# Tuning a minibinder for D,D-heptose 1,7-bisphosphate phosphatase

The target is bacterial D,D-heptose 1,7-bisphosphate phosphatase.

Target sequence: MKKQREILKTLNIDKTWTLFLDRDGVINRKIDGDYVRNWQQFEFLPKVLEALEILNNIFGKIIIVTNQRGIGRGLMTEKDLLDIHSNVLNILSDKKIKIDKIYYCPHDYEKEDCICRKPKIGMALQAKKDFPDIDFKKSIMVGDSISDIEFGNNASMISILIDESNSDIKSLYEFAILIKNKT

Starting binder: QADYDADRILSKEEFIQFLKDVLRENGESTGQFPGMTEEEKEERIDEILSGADSLYEQYLRYQKLEAELANQ

Predicted complex (target, then binder):
């Protein structure tokens, strides 16, 4: 993903564009070797709220797409996940930040076949069903892993990798600043 | 593309047809079907949608949750 900064400079992003975000490692801190199973374990990464305020003013839609295999493995429940997301959305709403929808894959790929799990694009297709005006060519997927980049590529979006060590864009906040300065 | 609005609950067959329409339109507009016959395009789309039953179940869960929120 070299020269992602240069790719972003060529884009005319406005309210007709959709932002797709991974959750773990983009919005919240990952737990090494484990899942965020409850609200007490959820920690926003640095300056994510500030980043989302910026991005919300620029993009027409912000959608979260997250793999949540812990549900299929029986390590947490769907209710646990929905409780986490309710708390996240309440905090964002207090700052007038709108997330249009959160999609998740609950499946354990060792137990069942699915197309919901990134890098397969089922969650993007669900979003297109719910928001028919989404144009994937005017969409950006931001994630911290290769499966996120492949998800974006498979859906014909623009894929952006964030990583402190292996990307020219280190965080969601840095991504937001680049987009803001461009507009 | 299927002419269903976002508020109507689709049958599984309708949902899968919608997904095929989206994949066909997106693949043609982005050049993801280079040199393919119509048969090859449909086989590619069918391959991408292998396992779509679980996605339809997720679709139904999202629709149920949204209907409950709309009735508050």
């Amino acid at each position: 993903m070299k020269k992602q900064r240069e790719i972003l400079k060529t884009l005319n992003i406005d309210k007709t564009w959709t932002l797709f975000l991974d959750r773990d490692g983009v919005i919240n801190r990952k737990i090494d070797g484990d899942y965020v199973r409850n609200w007490q374990q959820f920690e926003f990464l640095p300056k994510v709220l500030e980043a989302l305020e910026i991005l919300n003013n620029i993009f027409g839609k912000i959608i979260i797409v997250t793999n949540q295999r812990g549900i299929g493995r029986g390590l947490m429940t769907e209710k646990d996940l929905l409780d986490i997301h309710s708390n996240v959305l309440n905090i964002l709403s207090d700052k007038k930040i709108k997330i249009d929808k959160i999609y998740y894959c609950p499946h354990d790929y060792e137990k069942e076949d699915c197309i919901c799990r990134k890098p397969k694009i089922g969650m993007a297709l669900q979003a297109k069903k719910d928001f028919p005006d989404i144009d994937f060519k005017k969409s950006i997927m931001v994630g911290d892993s290769i499966s996120d980049i492949e998800f974006g590529n498979n859906a014909s979006m623009i894929s952006i990798l964030i990583d402190e060590s292996n990307s020219d864009i280190k965080s969601l906040y840095e991504f937001a600043i680049l987009i803001k300065n461009k507009t | 593309q299927a002419d269903y609005d976002a508020d109507r609950i689709l049958s599984k067959e309708e949902f899968i047809q919608f997904l095929k329409d989206v994949l066909r339109e997106n693949g043609e507009s982005t050049g993801q079907f280079p040199g393919m016959t119509e048969e090859e395009k449909e086989e590619r789309i069918d391959e991408i949608l292998s396992g779509a039953d679980s996605l339809y179940e997720q679709y139904l869960r999202y629709q149920k949750l949204e209907a409950e929120l709309a009735n508050q």

All structures and outcomes here are computed predictions, untested by experiment.

## Helices 1 and 2

Put simply, S29E+L49A is predicted to make the binder hold its target far less tightly. Binder Ser29 in helix 1 only grazes target Lys137, and Leu49 in helix 2 brushes target Ile115 and Leu125. With both mutated, the model finds no reliable bound arrangement, which such faint contacts do little to explain.

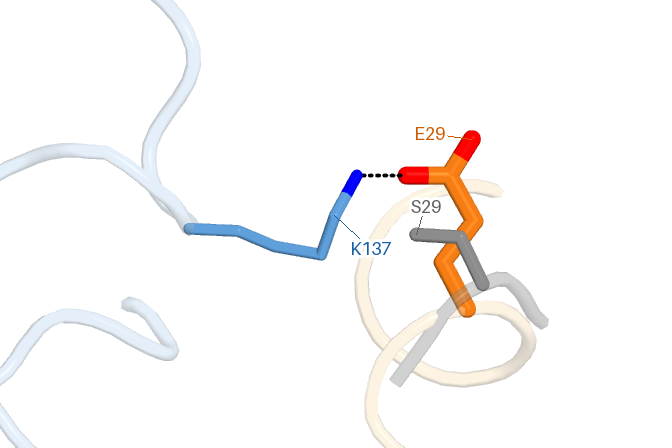
S29E near target Lys137, with the old side chain gray, the new one orange and target residues blue. Each close-up shows one of several predicted models, with close polar atoms joined by dashes; the description keeps to bonds found in a majority of the models.

The predicted outcome of E42K is a more stable complex, and this candidate becomes the working design. Neither glutamate nor lysine at this helix 2 position keeps steady contact with the target. The charge reversal may act indirectly, but the contacts offer no explanation.

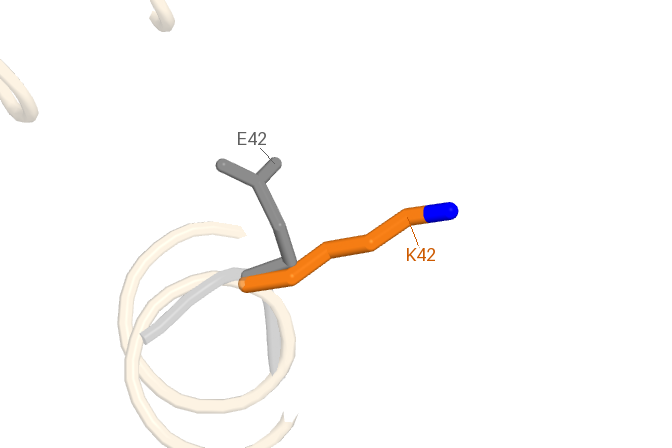
E42K, with no target residue close enough to draw.

## The loop after helix 1 and the face of helix 3

Our calculations indicate that Q32K+E66D favors complex formation, so both mutations join E42K in the working design. In the binder's loop, Gln32 hydrogen-bonds to target Ser156, whereas Lys32 rests against that serine and bonds to the backbone of target Asn153.

On helix 3, the shorter Asp66 keeps the salt bridge to target Lys101 without Glu66's closeness to target Asp130. That plausibly eases repulsion between like charges, though either mutation could supply the gain.

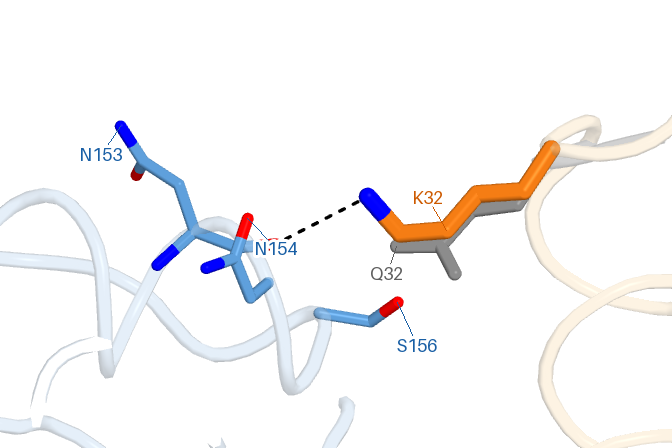
Q32K beside target Asn153, Asn154 and Ser156.

In the model, L55D+Y62R leaves the binder much less sticky. Leu55 on helix 3 lies against target Ile115, Cys116 and Gly122. Aspartate adds hydrogen bonds to the backbone there, but loses Gly122 and brings charge to a greasy patch.

Further along, binder Tyr62 nestles against target Lys101, Tyr103, Tyr104 and Gln126 and bonds to the Tyr104 backbone. Arginine trades all this for a bond to the target's Ile102 backbone. Either change could be costly.

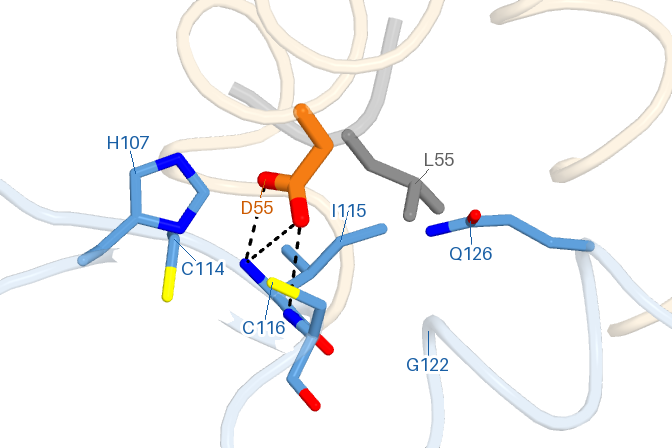
L55D among target His107, Cys114, Ile115, Cys116, Gly122 and Gln126.

## Where helices 1 and 3 meet the target

In short, L23V+Q63Y is expected to loosen binding greatly. Binder Leu23 in helix 1 leans on target Leu125, while Gln63 in helix 3 only skims target Asp130. Valine shortens one side chain and tyrosine enlarges the other, but with no dependable binding pose, the new contacts are unknown.

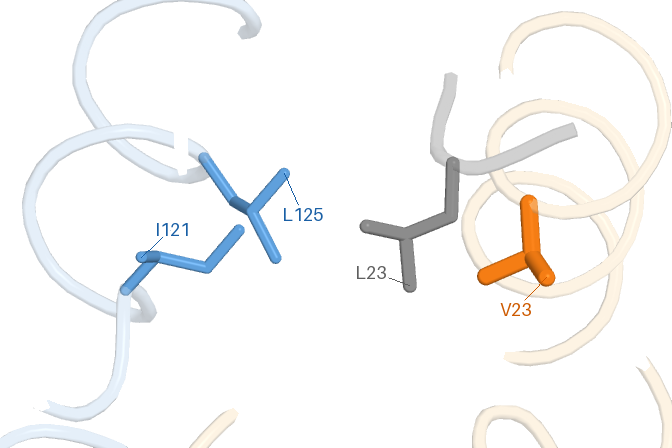
L23V, overlaid on the earlier design's pose, near target Ile121 and Leu125.

For Q58L+Y62R, the computed outcome is a strongly destabilized complex. Binder Gln58 on helix 3 touches target Pro106 and hydrogen-bonds to the backbone of target Tyr104. Leucine keeps the proline contact but cannot make that bond. Binder Arg62 also gives up its predecessor's bond to Tyr104 and brings positive charge near target Lys101.

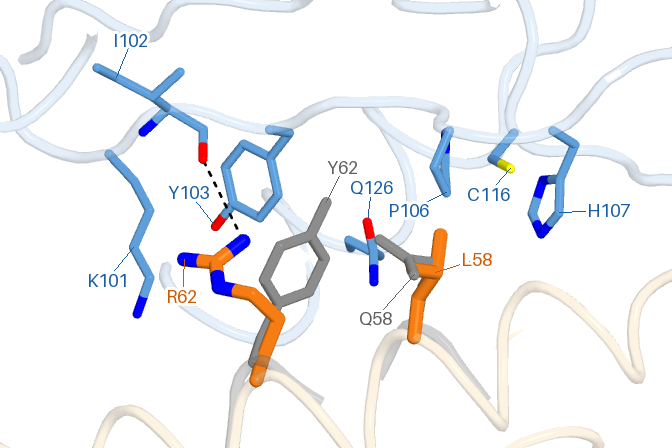
Y62R and Q58L, with target residues including Lys101, Ile102, Tyr103 and Pro106.

The calculations suggest that F18Y+S29N disfavors complex formation. Binder Phe18 in helix 1 lies against target Lys128 and Lys129. Tyrosine preserves that packing and adds hydrogen bonds to their backbone, while binder Asn29, like serine, scarcely reaches target Lys137. The contacts don't account for the decline, a reminder that extra hydrogen bonds need not improve a design.

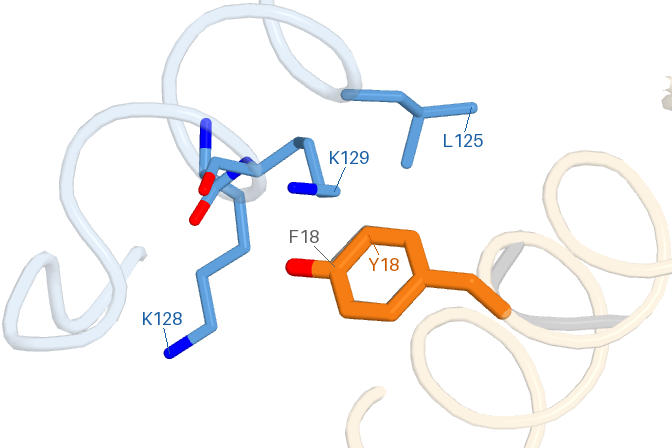
F18Y beside target Leu125, Lys128 and Lys129.

## Along helix 3

On its own, Q58L renders the modelled binder far less sticky. Leucine touches target Pro106 and now Cys116, but the hydrogen bond to the target's Tyr104 backbone is gone. The added nonpolar contact apparently cannot make up for taking a partner away from a polar backbone group.

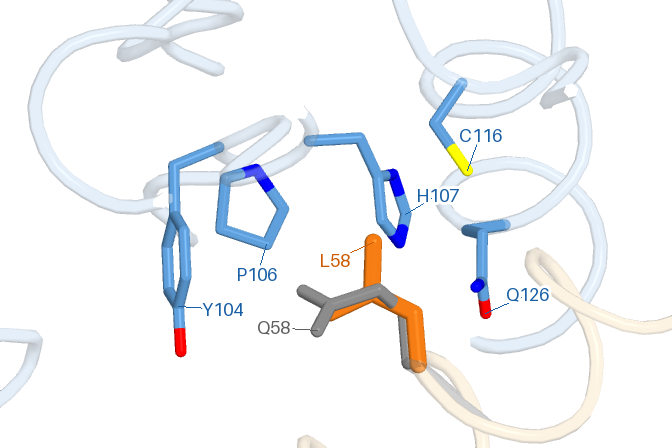
Q58L with target Tyr104, Pro106, His107, Cys116 and Gln126.

Simply put, Y59Q+Q63Y gives a much weaker predicted grip. Binder Tyr59 spans target Gln126 and Lys129, while glutamine reaches only Gln126. The new Tyr63 hydrogen-bonds to target Gln126 and Asp130, and the binder's N-terminal loop gains contacts.

However, binder Val22, Leu55 and Arg61 lose packing against target Leu125, Cys116 and Glu78, respectively. The pair seems to shift how the binder sits, and neither mutation can be singled out.

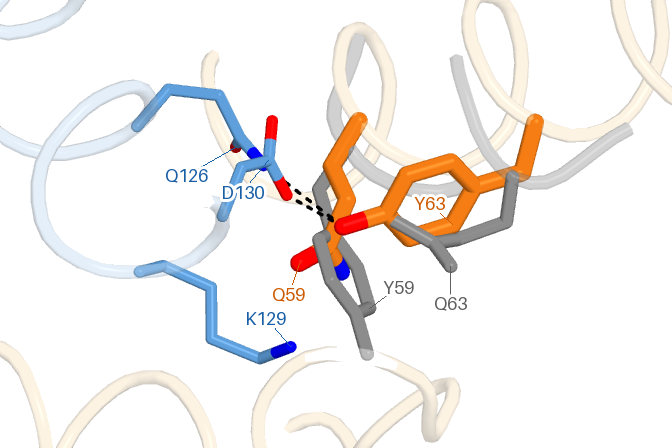
Y59Q and Q63Y near target Gln126, Lys129 and Asp130.

The predicted result of Y62R alone is a far less stable complex. Arginine bonds to the target's Ile102 backbone and sits against the like-charged Lys101, giving up tyrosine's contacts with target Tyr103, Tyr104 and Gln126. Every Arg62 candidate so far loses the Tyr104 bond and much of the ring's packing, which suggests that these matter more than any repulsion.

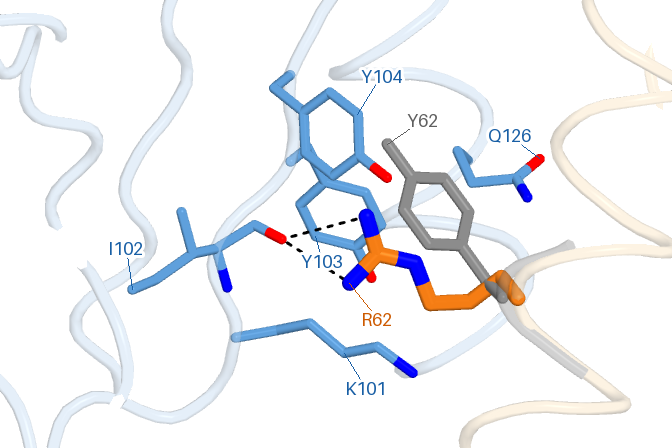
Y62R among target Lys101, Ile102, Tyr103, Tyr104 and Gln126.

## Binder loops and helix 1

By our calculations, L10Y+S50A is roughly neutral toward complex formation, so the working design stays as it is. In the binder's N-terminal loop, Tyr10 leans on target Lys129 just as leucine does. In the loop before helix 3, Ser50 grazes target Asp113 and Ile115, and alanine grazes only Ile115. Little changes at either site.

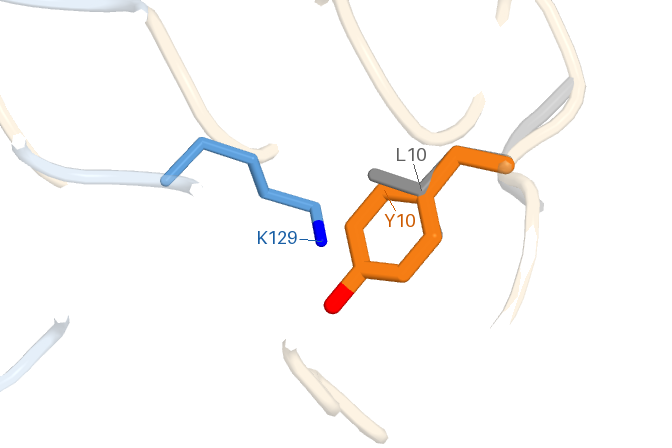
L10Y beside target Lys129.

In the prediction, L23I leaves the binder about as sticky as before, and it is not carried forward. Isoleucine matches leucine in size and greasiness and still meets target Leu125. Binder Asn26 gains a hydrogen bond to the target's Ala155 backbone, with no clear benefit.

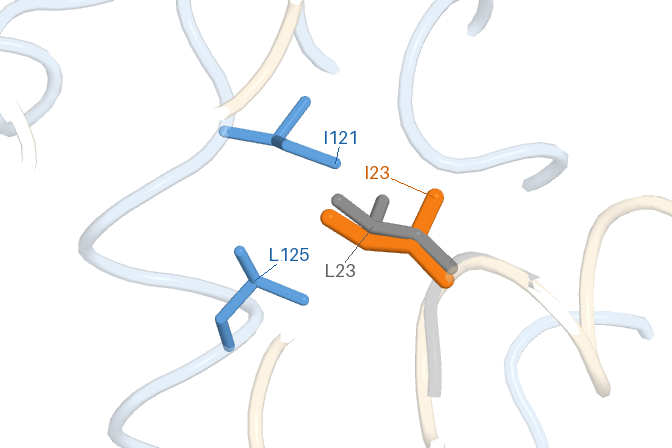
L23I next to target Ile121 and Leu125.

In plain terms, L19Q+S50A is predicted to weaken binding sharply. Binder Leu19 in helix 1 packs against target Leu125. Glutamine stays in touch and bonds to its backbone, but binder Val22 loses Leu125, and contacts around target Gln126 reshuffle. Binder Ala50 again just brushes target Ile115. Since S50A was tolerated alongside L10Y, the likelier cause is a polar amide in a nonpolar cluster.

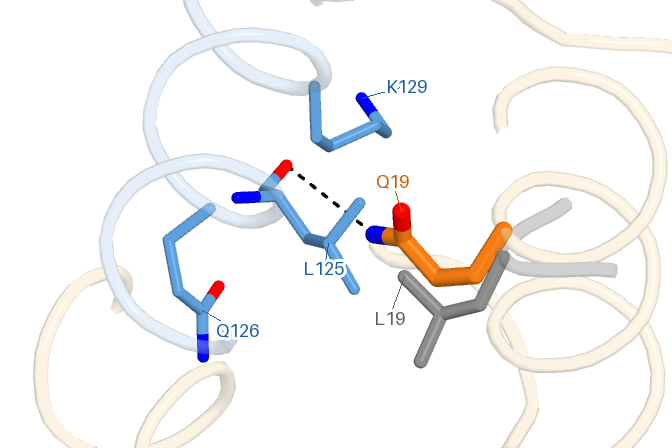
L19Q with target Leu125, Gln126 and Lys129.

## Across the interface and around its rim

The modelled outcome of K32G+Q58L is a heavily destabilized complex. Glycine gives up binder Lys32's contacts with target Asn153 and Ser156, and nearby Thr30 loses its bond to Ser156. Binder Leu58 touches target Pro106, His107 and Cys116 but again lacks the Tyr104 bond. Q58L is very costly alone, so glycine's share is unclear.

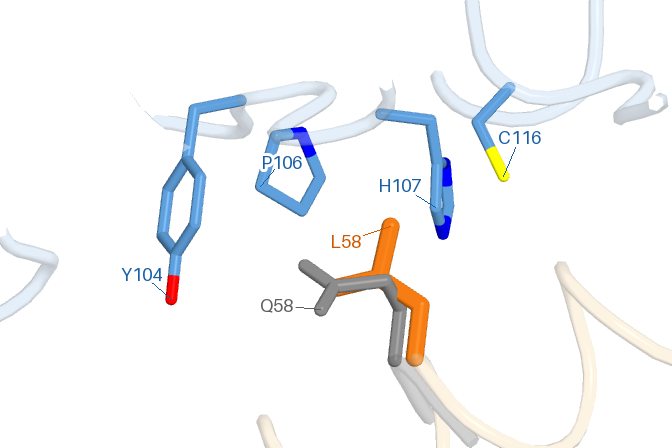
Q58L amid target Tyr104, Pro106, His107 and Cys116.

Our calculations show F15W+L65Y strongly disfavoring complex formation. In helix 1, Phe15 hardly reaches target Gln126, whereas tryptophan presses against Gln126 and Lys129. In helix 3, Leu65 rests on target Leu82. Tyrosine keeps that contact, touches target Tyr104, and bonds to target His85 and the Leu81 backbone.

Binder Arg61 does lose packing against target Glu78, but the contacts mostly grow and leave the drop unexplained. The larger rings may strain the fit.

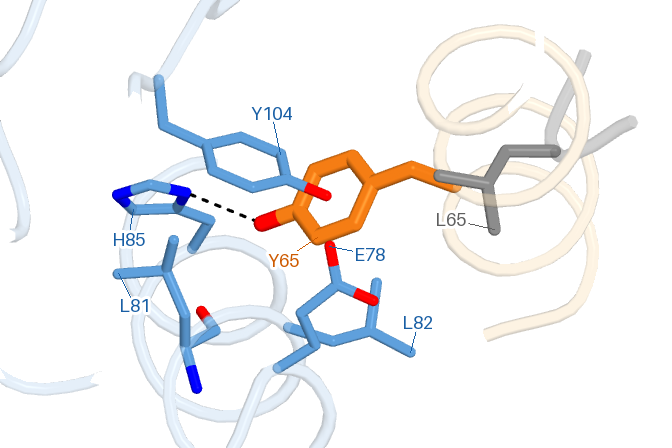
L65Y near target Glu78, Leu81, Leu82, His85 and Tyr104.

As modelled, S50K+L69Q makes the binder no more or less sticky to any clear degree, and the working design stands. The loop's Lys50 only skims target Ile115 and forms no salt bridge with target Asp113. Position 69, late in helix 3, has no lasting target contact as either residue.

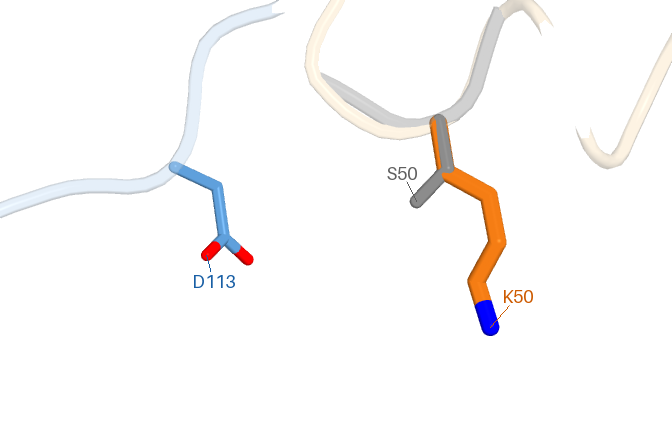
S50K near target Asp113.

## What this target wants

The best design overall carries Q32K+E42K+E66D, with a confidently modelled interface and better predicted binding than the starting binder.

Final sequence: QADYDADRILSKEEFIQFLKDVLRENGESTGKFPGMTEEEKKERIDEILSGADSLYEQYLRYQKLDAELANQ

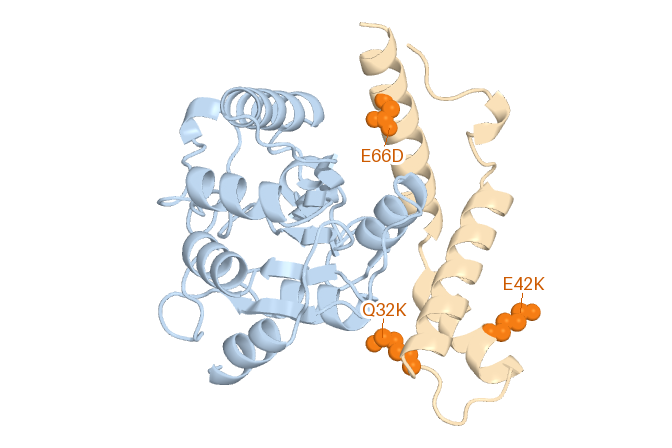
The final complex, with the target pale blue, the binder pale orange and the mutated side chains as orange spheres.

Above all, the predictions favor keeping binder Gln58 and Tyr62 on helix 3. Both hydrogen-bond to the target's Tyr104 backbone, and the tyrosine ring adds broad packing. Leucine at 58 or arginine at 62 is each very costly alone.

They also favor nonpolar binder residues around target Leu125: Leu19, Val22, and leucine or isoleucine at 23. Binder Leu55 against target Ile115 and Cys116, and the Phe18 and Tyr59 rings against target Lys129, look worth keeping, though they were changed only in pairs.

Toward the rim, the favored design uses polar side chains. Binder Asn26, Thr30 and Lys32 gather around target Ser156, Arg61 pairs with target Glu78, and Asp66 pairs with target Lys101 while avoiding Asp130. Lys42 helps without steady contact, and binder positions 10, 50 and 69 appear tolerant.

The predictions discourage putting polar groups into the greasy patches, giving up the Tyr104 backbone bonds, and enlarging side chains merely to add contacts.